# A minibinder against an Ignavibacteria PIN domain

A phenylalanine on a target helix, surrounded by aliphatic side chains, marks this site on a PIN domain-containing protein from Ignavibacteria. All structures and changes in binding described here come from computation, not experiment.

Target sequence: MGYLLDSNIIIYASKVENEYVREFIKLNSPFVSFVSVIEVMGFNFPKIEEKEFLEDFFQSAIIHLITNETIKKAVLLKQNKKIALGDSIIAATAIENNLTLVTHNTKDFNWIENLSILDPIKEQ

Starting 65-residue binder: QKTVRAKRRSSFFDSSFSSARSSFFSSSGGGGSKTSIFLSRIYDFFEVDEEQEEILRLIVLLEQQ

Predicted complex (target, then binder):
């Protein structure tokens, strides 16, 4: 059983107040999609400690490539419901590889059949 | 061939990358050259084949619109 992080969880983990998320990552060594590299690395981080965390995170991460099977599944998801391109690729990657998707935005994904979801964040 | 790791421990956020990234996401025009530099830096950090590069290029272009 493995985990796949959505892009927002990676960003949350870079914030000083979200130690719980960093502990989850440390314990479970989750995977990421290559689309998250683009989305997170393109995000503007004003604090040096956030940049340092993300650099270390991606240096050690195991990253799923986007395959033709990933694209086929993402297309089917987008035909079913309005879903952002990045989210469709992340969900498709999780399904393709039997990974549990780790996300705080569960309503964007909970309609998807054959997708296991874990919200690592308790409401503050 | 479904996964990749970073090639080596090196700074991903050096000054040349920060400049390319900033131009890539904040520019309203002339983005084609800046998009290539941004992706080239990502490809330098990860070992990916030409097919993966093309897929990522298309995704970046679609997400900009």
């Amino acid at each position: 059983m493995g985990y796949l992080l959505d892009s927002n969880i990676i960003i949350y983990a870079s914030k000083v107040e979200n130690e719980y998320v960093r502990e989850f990552i440390k314990l479970n060594s989750p995977f990421v999609s290559f689309v998250s590299v683009i989305e997170v690395m393109g995000f503007n981080f004003p604090k040096i400690e956030e940049k340092e965390f993300l650099e270390d995170f991606f240096q050690s991460a195991i990253i799923h490539l986007i395959t033709n099977e990933t694209i086929k599944k993402a297309v089917l998801l987008k035909q079913n419901k309005k879903i952002a391109l990045g989210d469709s690729i992340i969900a498709a990657t999780a399904i393709e590889n039997n990974l549990t998707l780790v996300t705080h935005n569960t309503k964007d994904f909970n309609w998807i059949e054959n997708l296991s979801i874990l919200d690592p964040i308790k409401e503050q | 061939q479904k996964t990749v790791r970073a090639k080596r421990r090196s700074s991903f956020f050096d000054s040349s990358f920060s400049s390319a990234r900033s131009s890539f996401f904040s520019s309203s025009g002339g983005g084609g050259s800046k998009t290539s530099i941004f992706l080239s830096r990502i490809y330098d950090f990860f070992e990916v084949d030409e097919e993966q590069e093309e897929i990522l290029r298309l995704i970046v272009l679609l997400e900009q619109q």

That phenylalanine is target F34. The binder's N-terminal loop runs along target I62 to L65, while its second and third helices cover the patch around target F34 and I38. Mutations always refer to the binder, and each variant is compared with the parent sequence, the best design up to that point.

## The N-terminal loop and the helical contacts

R8P+S23D alters an arginine whose backbone hydrogen-bonds to target Q59 and a serine with no lasting contact. The variant ranks far higher and becomes the parent sequence. P8 only grazes target Q59, but binder K7 takes over the backbone hydrogen bond, and binder F38 meets target I38. Proline may stiffen the loop usefully, although D23, still out of contact, could contribute.

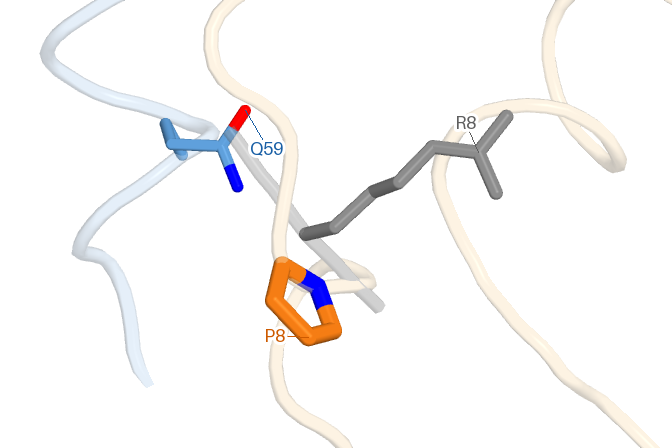
R8P beside target Q59, with the old side chain gray, the new one orange and target residues blue. Dashes in these pictures mark polar contacts in a single prediction; a bond that most other predictions lack is treated as absent in the text.

In K2D+E63N, the lysine pairs its backbone with target L65 and touches target T67, while the glutamate lies near the like-charged target E39. The predicted effect is negative. D2 keeps the pairing and N63 brushes target L85. Removing the apparent repulsion is not enough here, and the contacts do not explain the decline.

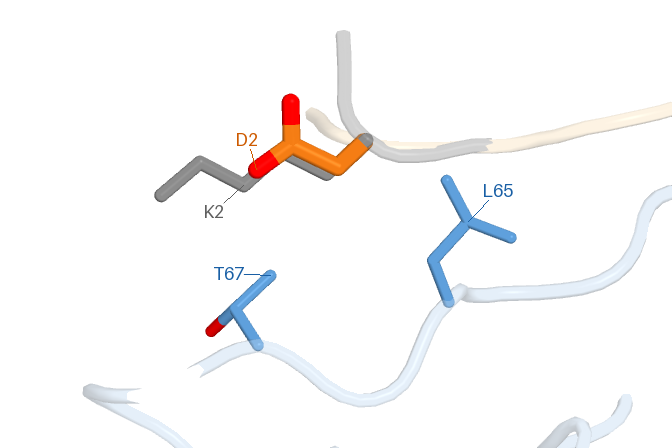
K2D with target L65 and T67.

A6T+P8L+I42V changes two residues beside target Q59 and an isoleucine resting on target F34. By the model, this variant is much less likely to bind, and it has no reliable placement. A looser loop or reduced coverage of target F34 could be responsible.

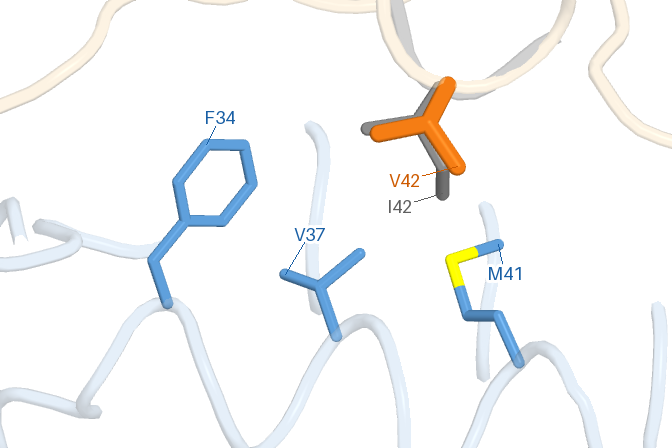
I42V with target F34, V37 and M41.

F38Y+Q52E+L56V involves three helical residues. The phenylalanine lies against target I38, M41 and G42, the glutamine hydrogen-bonds to the backbone of target I66, and the leucine touches target F34 and I38. The variant ranks far lower, with no dependable bound structure. Added polarity and a shorter hydrophobic side chain are both plausible costs.

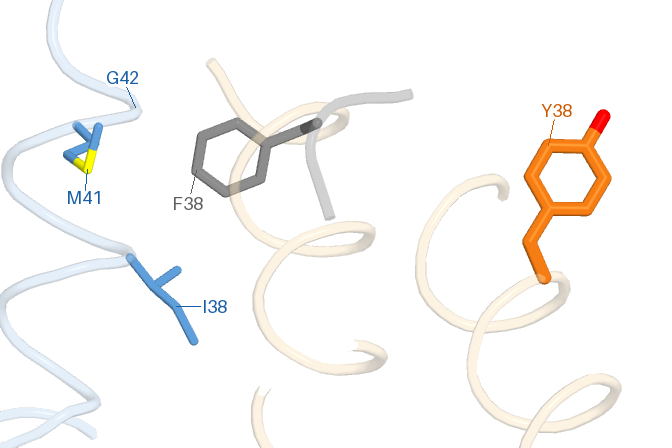
F38Y overlaid on the parent pose, with target I38, M41 and G42.

K2L+K7Q+R9F replaces the lysines that make backbone hydrogen bonds to target L65 and Q59, and an arginine at the edge of target Q59. It is predicted to weaken binding greatly, and the model cannot settle on a complex. The loop loses considerable positive charge, but the cause is unresolved.

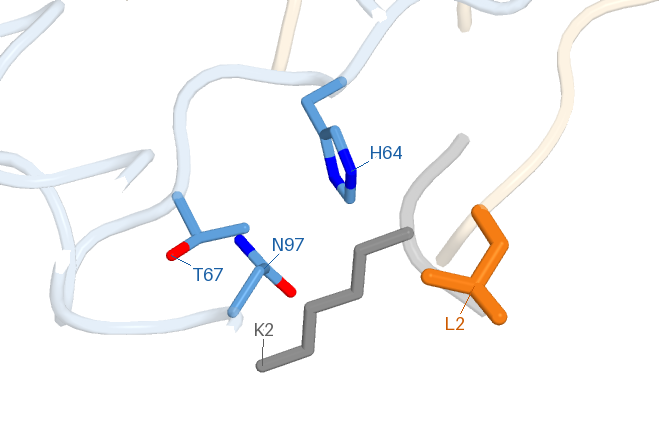
K2L overlaid on the parent pose, with target H64, T67 and N97.

V4I+P8S+F13Y alters a valine nestled among target F34, I63 and L65, the proline near target Q59, and a phenylalanine against target K51. The predicted effect is strongly negative. I4 keeps its backbone pairing but loses side-chain contact with target I63, while Y13 gains a hydrogen bond to the backbone of target M41. A poorer fit at position 4 or the loss of proline may outweigh that gain.

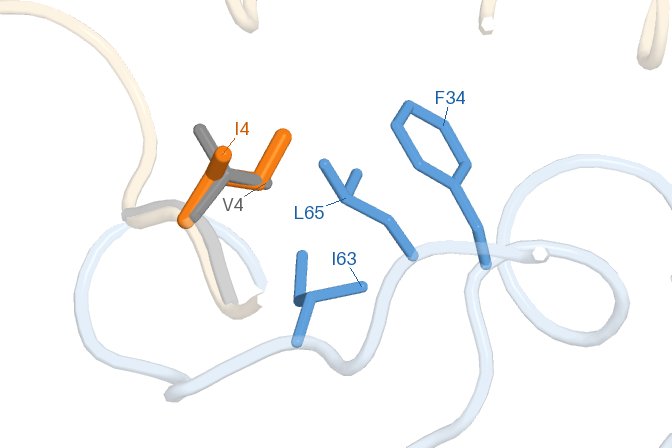
V4I with target F34, I63 and L65.

R5Y+E63D changes an arginine lying on target I62 and the glutamate near target E39. This pair ranks much lower. Y5 touches target A61 and I62, and D63 barely reaches target L85. A short acid probably suits that leucine poorly, though the loss of arginine may matter as well.

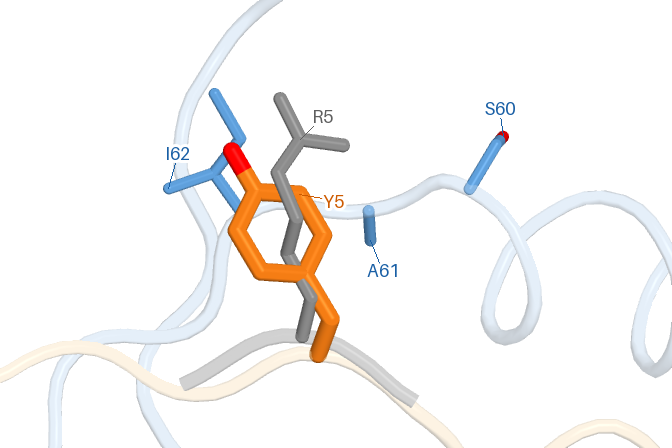
R5Y with target S60, A61 and I62.

F38Y+Q52E revisits the phenylalanine over target I38 and the glutamine bonded to target I66, leaving binder L56 intact. It is predicted to be highly deleterious, again without a trustworthy pose, so the earlier loss did not require L56V. The tyrosine hydroxyl may be awkward to bury, or glutamate may fail because it cannot donate a hydrogen bond as glutamine does.

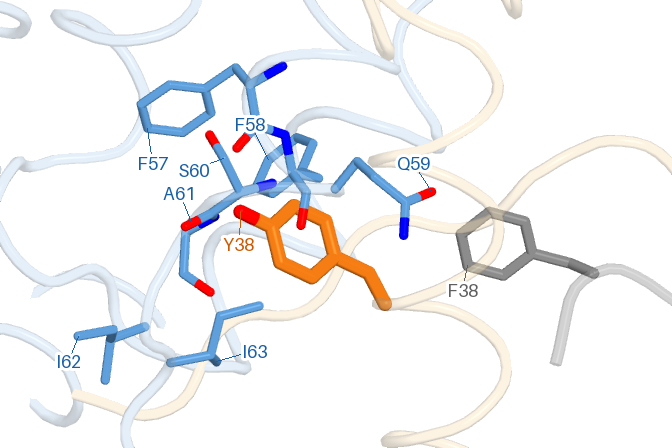
F38Y overlaid on the parent pose, with target residues F57 to I63.

## The tip of helix 3 and the rim of the site

F24L+E63L+Q64Y replaces the glutamate near target E39 and two residues without stable contacts. The combination is predicted to strengthen binding and becomes the parent sequence. L63 rests against target L85, Y64 hydrogen-bonds to the backbone of target I38, and L24 stays clear. Unlike asparagine or aspartate, leucine offers target L85 a nonpolar partner, a likely benefit that cannot be separated from the other mutations.

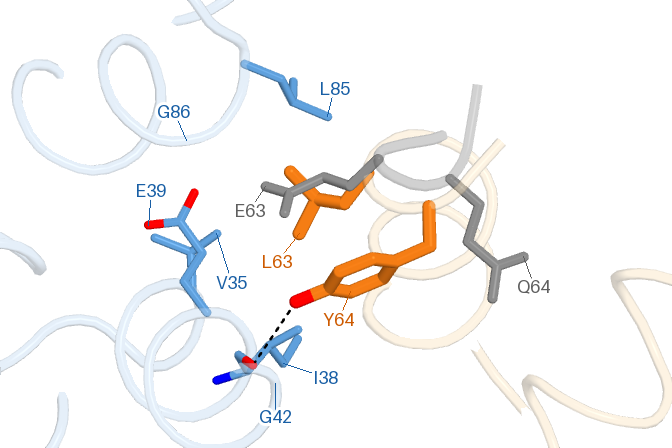
E63L and Q64Y with target V35, I38, E39, G42, L85 and G86.

In F13E+R21S+S27E, the phenylalanine contacts target K51, L54 and E55, the arginine hydrogen-bonds to the backbone of target G42 and F43, and the serine has no regular partner. The variant ranks lower. None of the new residues holds a contact, and binder F12 leaves target M41 and E55. This rim seems to loosen, perhaps partly because glutamate is unwelcome near target E55.

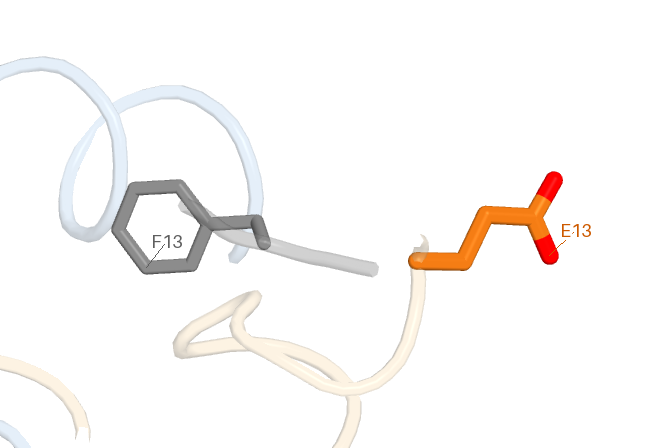
F13E, with the old binder overlaid on the new pose and no target residue close enough to draw.

## The hydrophobic patch around target F34

R9D+I42L+I55P affects the arginine bordering target Q59, an isoleucine on target F34 and M41, and another on target I66 and I71. The model makes binding far less likely. D9 remains peripheral, L42 only skims the patch, and P55 loses its contacts. Binder E51 also loses its hydrogen bond to target N68, consistent with proline distorting helix 3.

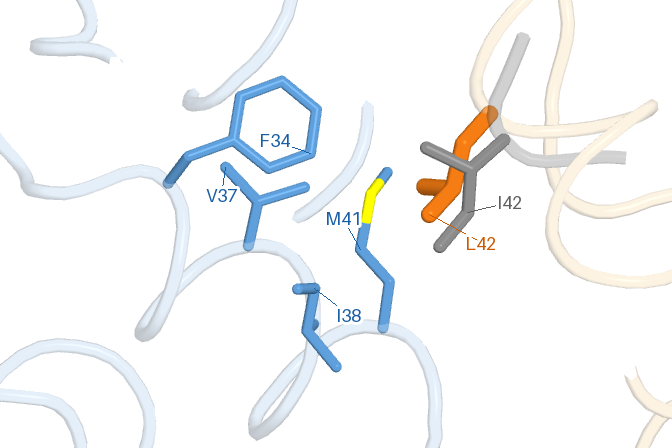
I42L with target F34, V37, I38 and M41.

R9E+G29E+F46Y changes the same arginine, a glycine without lasting contacts, and a phenylalanine against target F34, V37 and I63. The predicted effect is neutral, and the parent sequence stays. Y46 preserves those contacts and neither glutamate engages closely, suggesting that the ring is what matters at position 46.

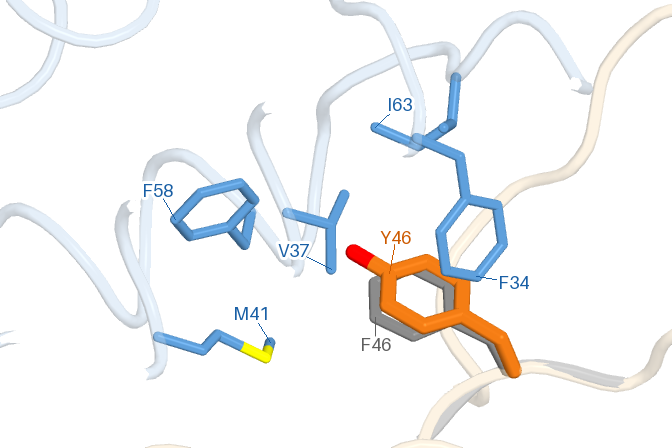
F46Y with target F34, V37, M41, F58 and I63.

F45Y+F46Y repeats that substitution and extends it to a neighbor currently without a steady contact. The variant ranks about level and is not adopted. Y46 again covers the patch and Y45 stays unengaged, so both hydroxyls appear tolerated in this background.

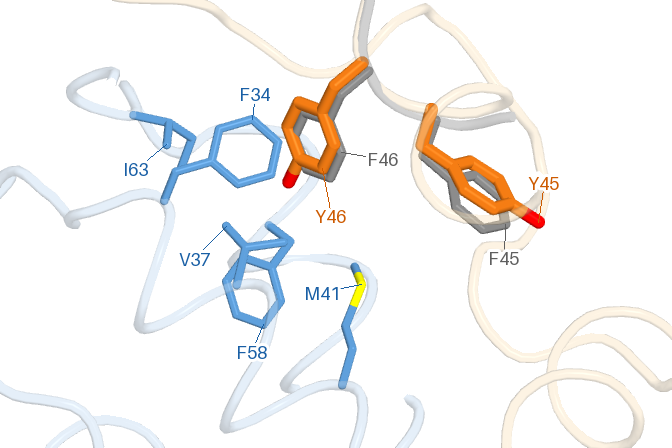
F45Y and F46Y with target F34, V37, M41, F58 and I63.

K2I+A6G+L56M replaces residues touching target L65, Q59 and F34, respectively. It is predicted to weaken binding sharply and yields no credible pose. Glycine may make the loop too flexible, but the other mutations are equally unexcluded.

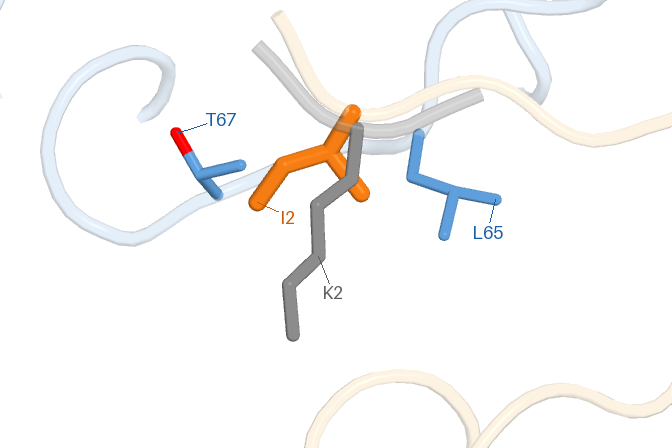
K2I with target L65 and T67.

S28E+V48L+L56I alters a serine without stable contacts and two aliphatic residues on target F34. The variant is predicted to be beneficial and is carried forward. L48 and I56 both stay on that ring, while E28 remains uninvolved. Binder S10 gains a hydrogen bond to target Q59, and binder F45 now meets target E55 and Q59. Subtle repacking around target F34 may seat the binder better.

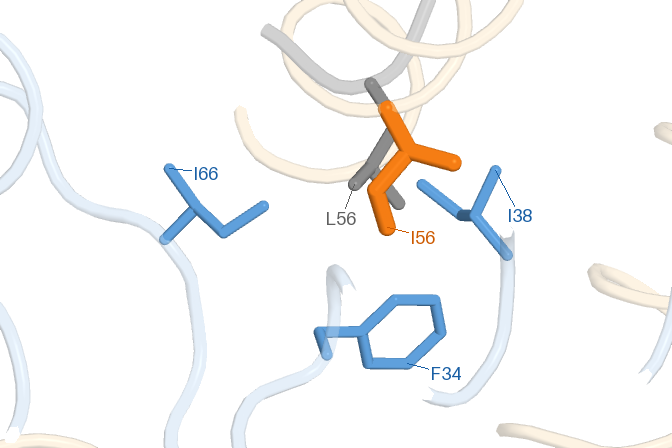
L56I with target F34, I38 and I66.

## The middle of helix 3 and the surface near target E55

I55L+I59F changes one isoleucine on target I66 and another between target I38 and I89. The predicted effect is large and negative. L55 touches target I66 and I71, while F59 meets target I66, L85 and I89 but not I38. Binder L63 loses target L85, suggesting that the bulky ring crowds its neighbor away.

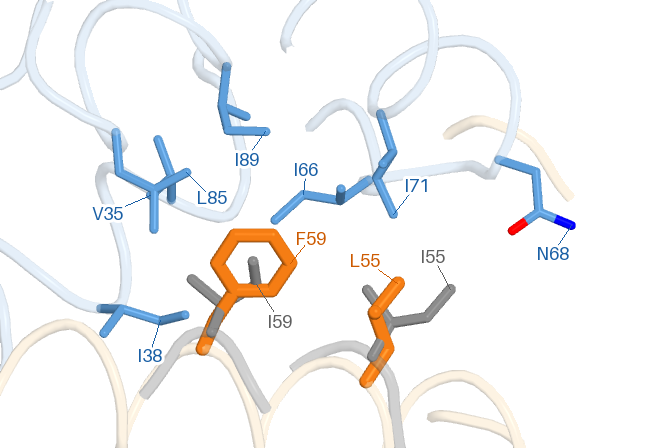
I55L and I59F with target V35, I38, I66, N68, I71, L85 and I89.

D14E+S15I+F45Y combines two positions lacking steady contacts with the phenylalanine now against target E55, F58 and Q59. It ranks lower. Y45 merely brushes target E55, and binder S10 and S11 lose their hydrogen bonds, although binder R9 gains a salt bridge to target D56. Tyrosine, tolerated earlier, may fit less well once position 45 is engaged, or the other mutations may shift the loop.

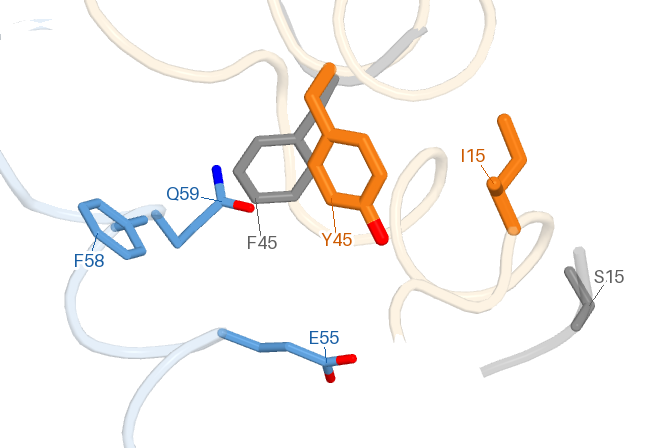
F45Y and S15I with target E55, F58 and Q59.

## The assembled interface

The best design carries R8P+S23D+F24L+S28E+V48L+L56I+E63L+Q64Y. It ranks far higher than the starting binder, and its interface is predicted with confidence.

Final sequence: QKTVRAKPRSSFFDSSFSSARSDLFSSEGGGGSKTSIFLSRIYDFFELDEEQEEIIRLIVLLLYQ

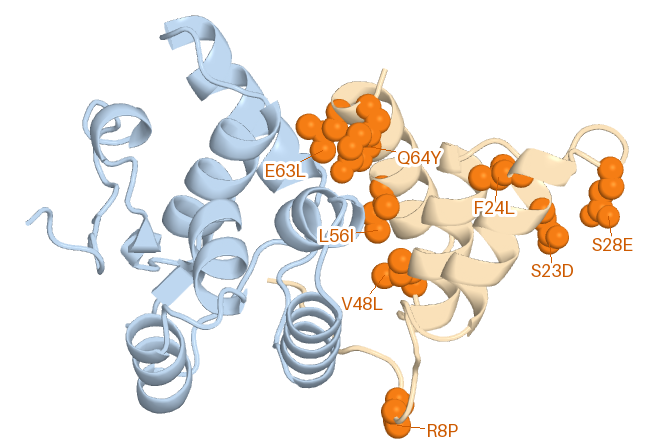
The final complex, with the target pale blue, the binder pale orange and side chains that differ from the start as orange spheres.

Because mutations came in groups, individual preferences remain inferences. The predictions favor a hydrophobic shell around target F34, built from binder V4, I42, L48, I56 and either phenylalanine or tyrosine at position 46. Binder F38 and Y64 cover target I38, while aliphatic I55, I59 and L63 suit target I66, I89 and L85, respectively.

Around this core, the model favors backbone pairing of binder K2 and V4 with target L65 and I63, proline at binder position 8, and a glutamine at 52 to bond with the backbone of target I66. Binder F12, F13 and F45 supply rings for the rim around target M41 and E55.

The predictions argue against proline within helix 3, a bulky ring at binder position 59, short polar residues at 63, an acid at 13, and F38Y together with Q52E. Variants that replace binder K2, A6 or P8 all rank lower, so that loop is best left intact.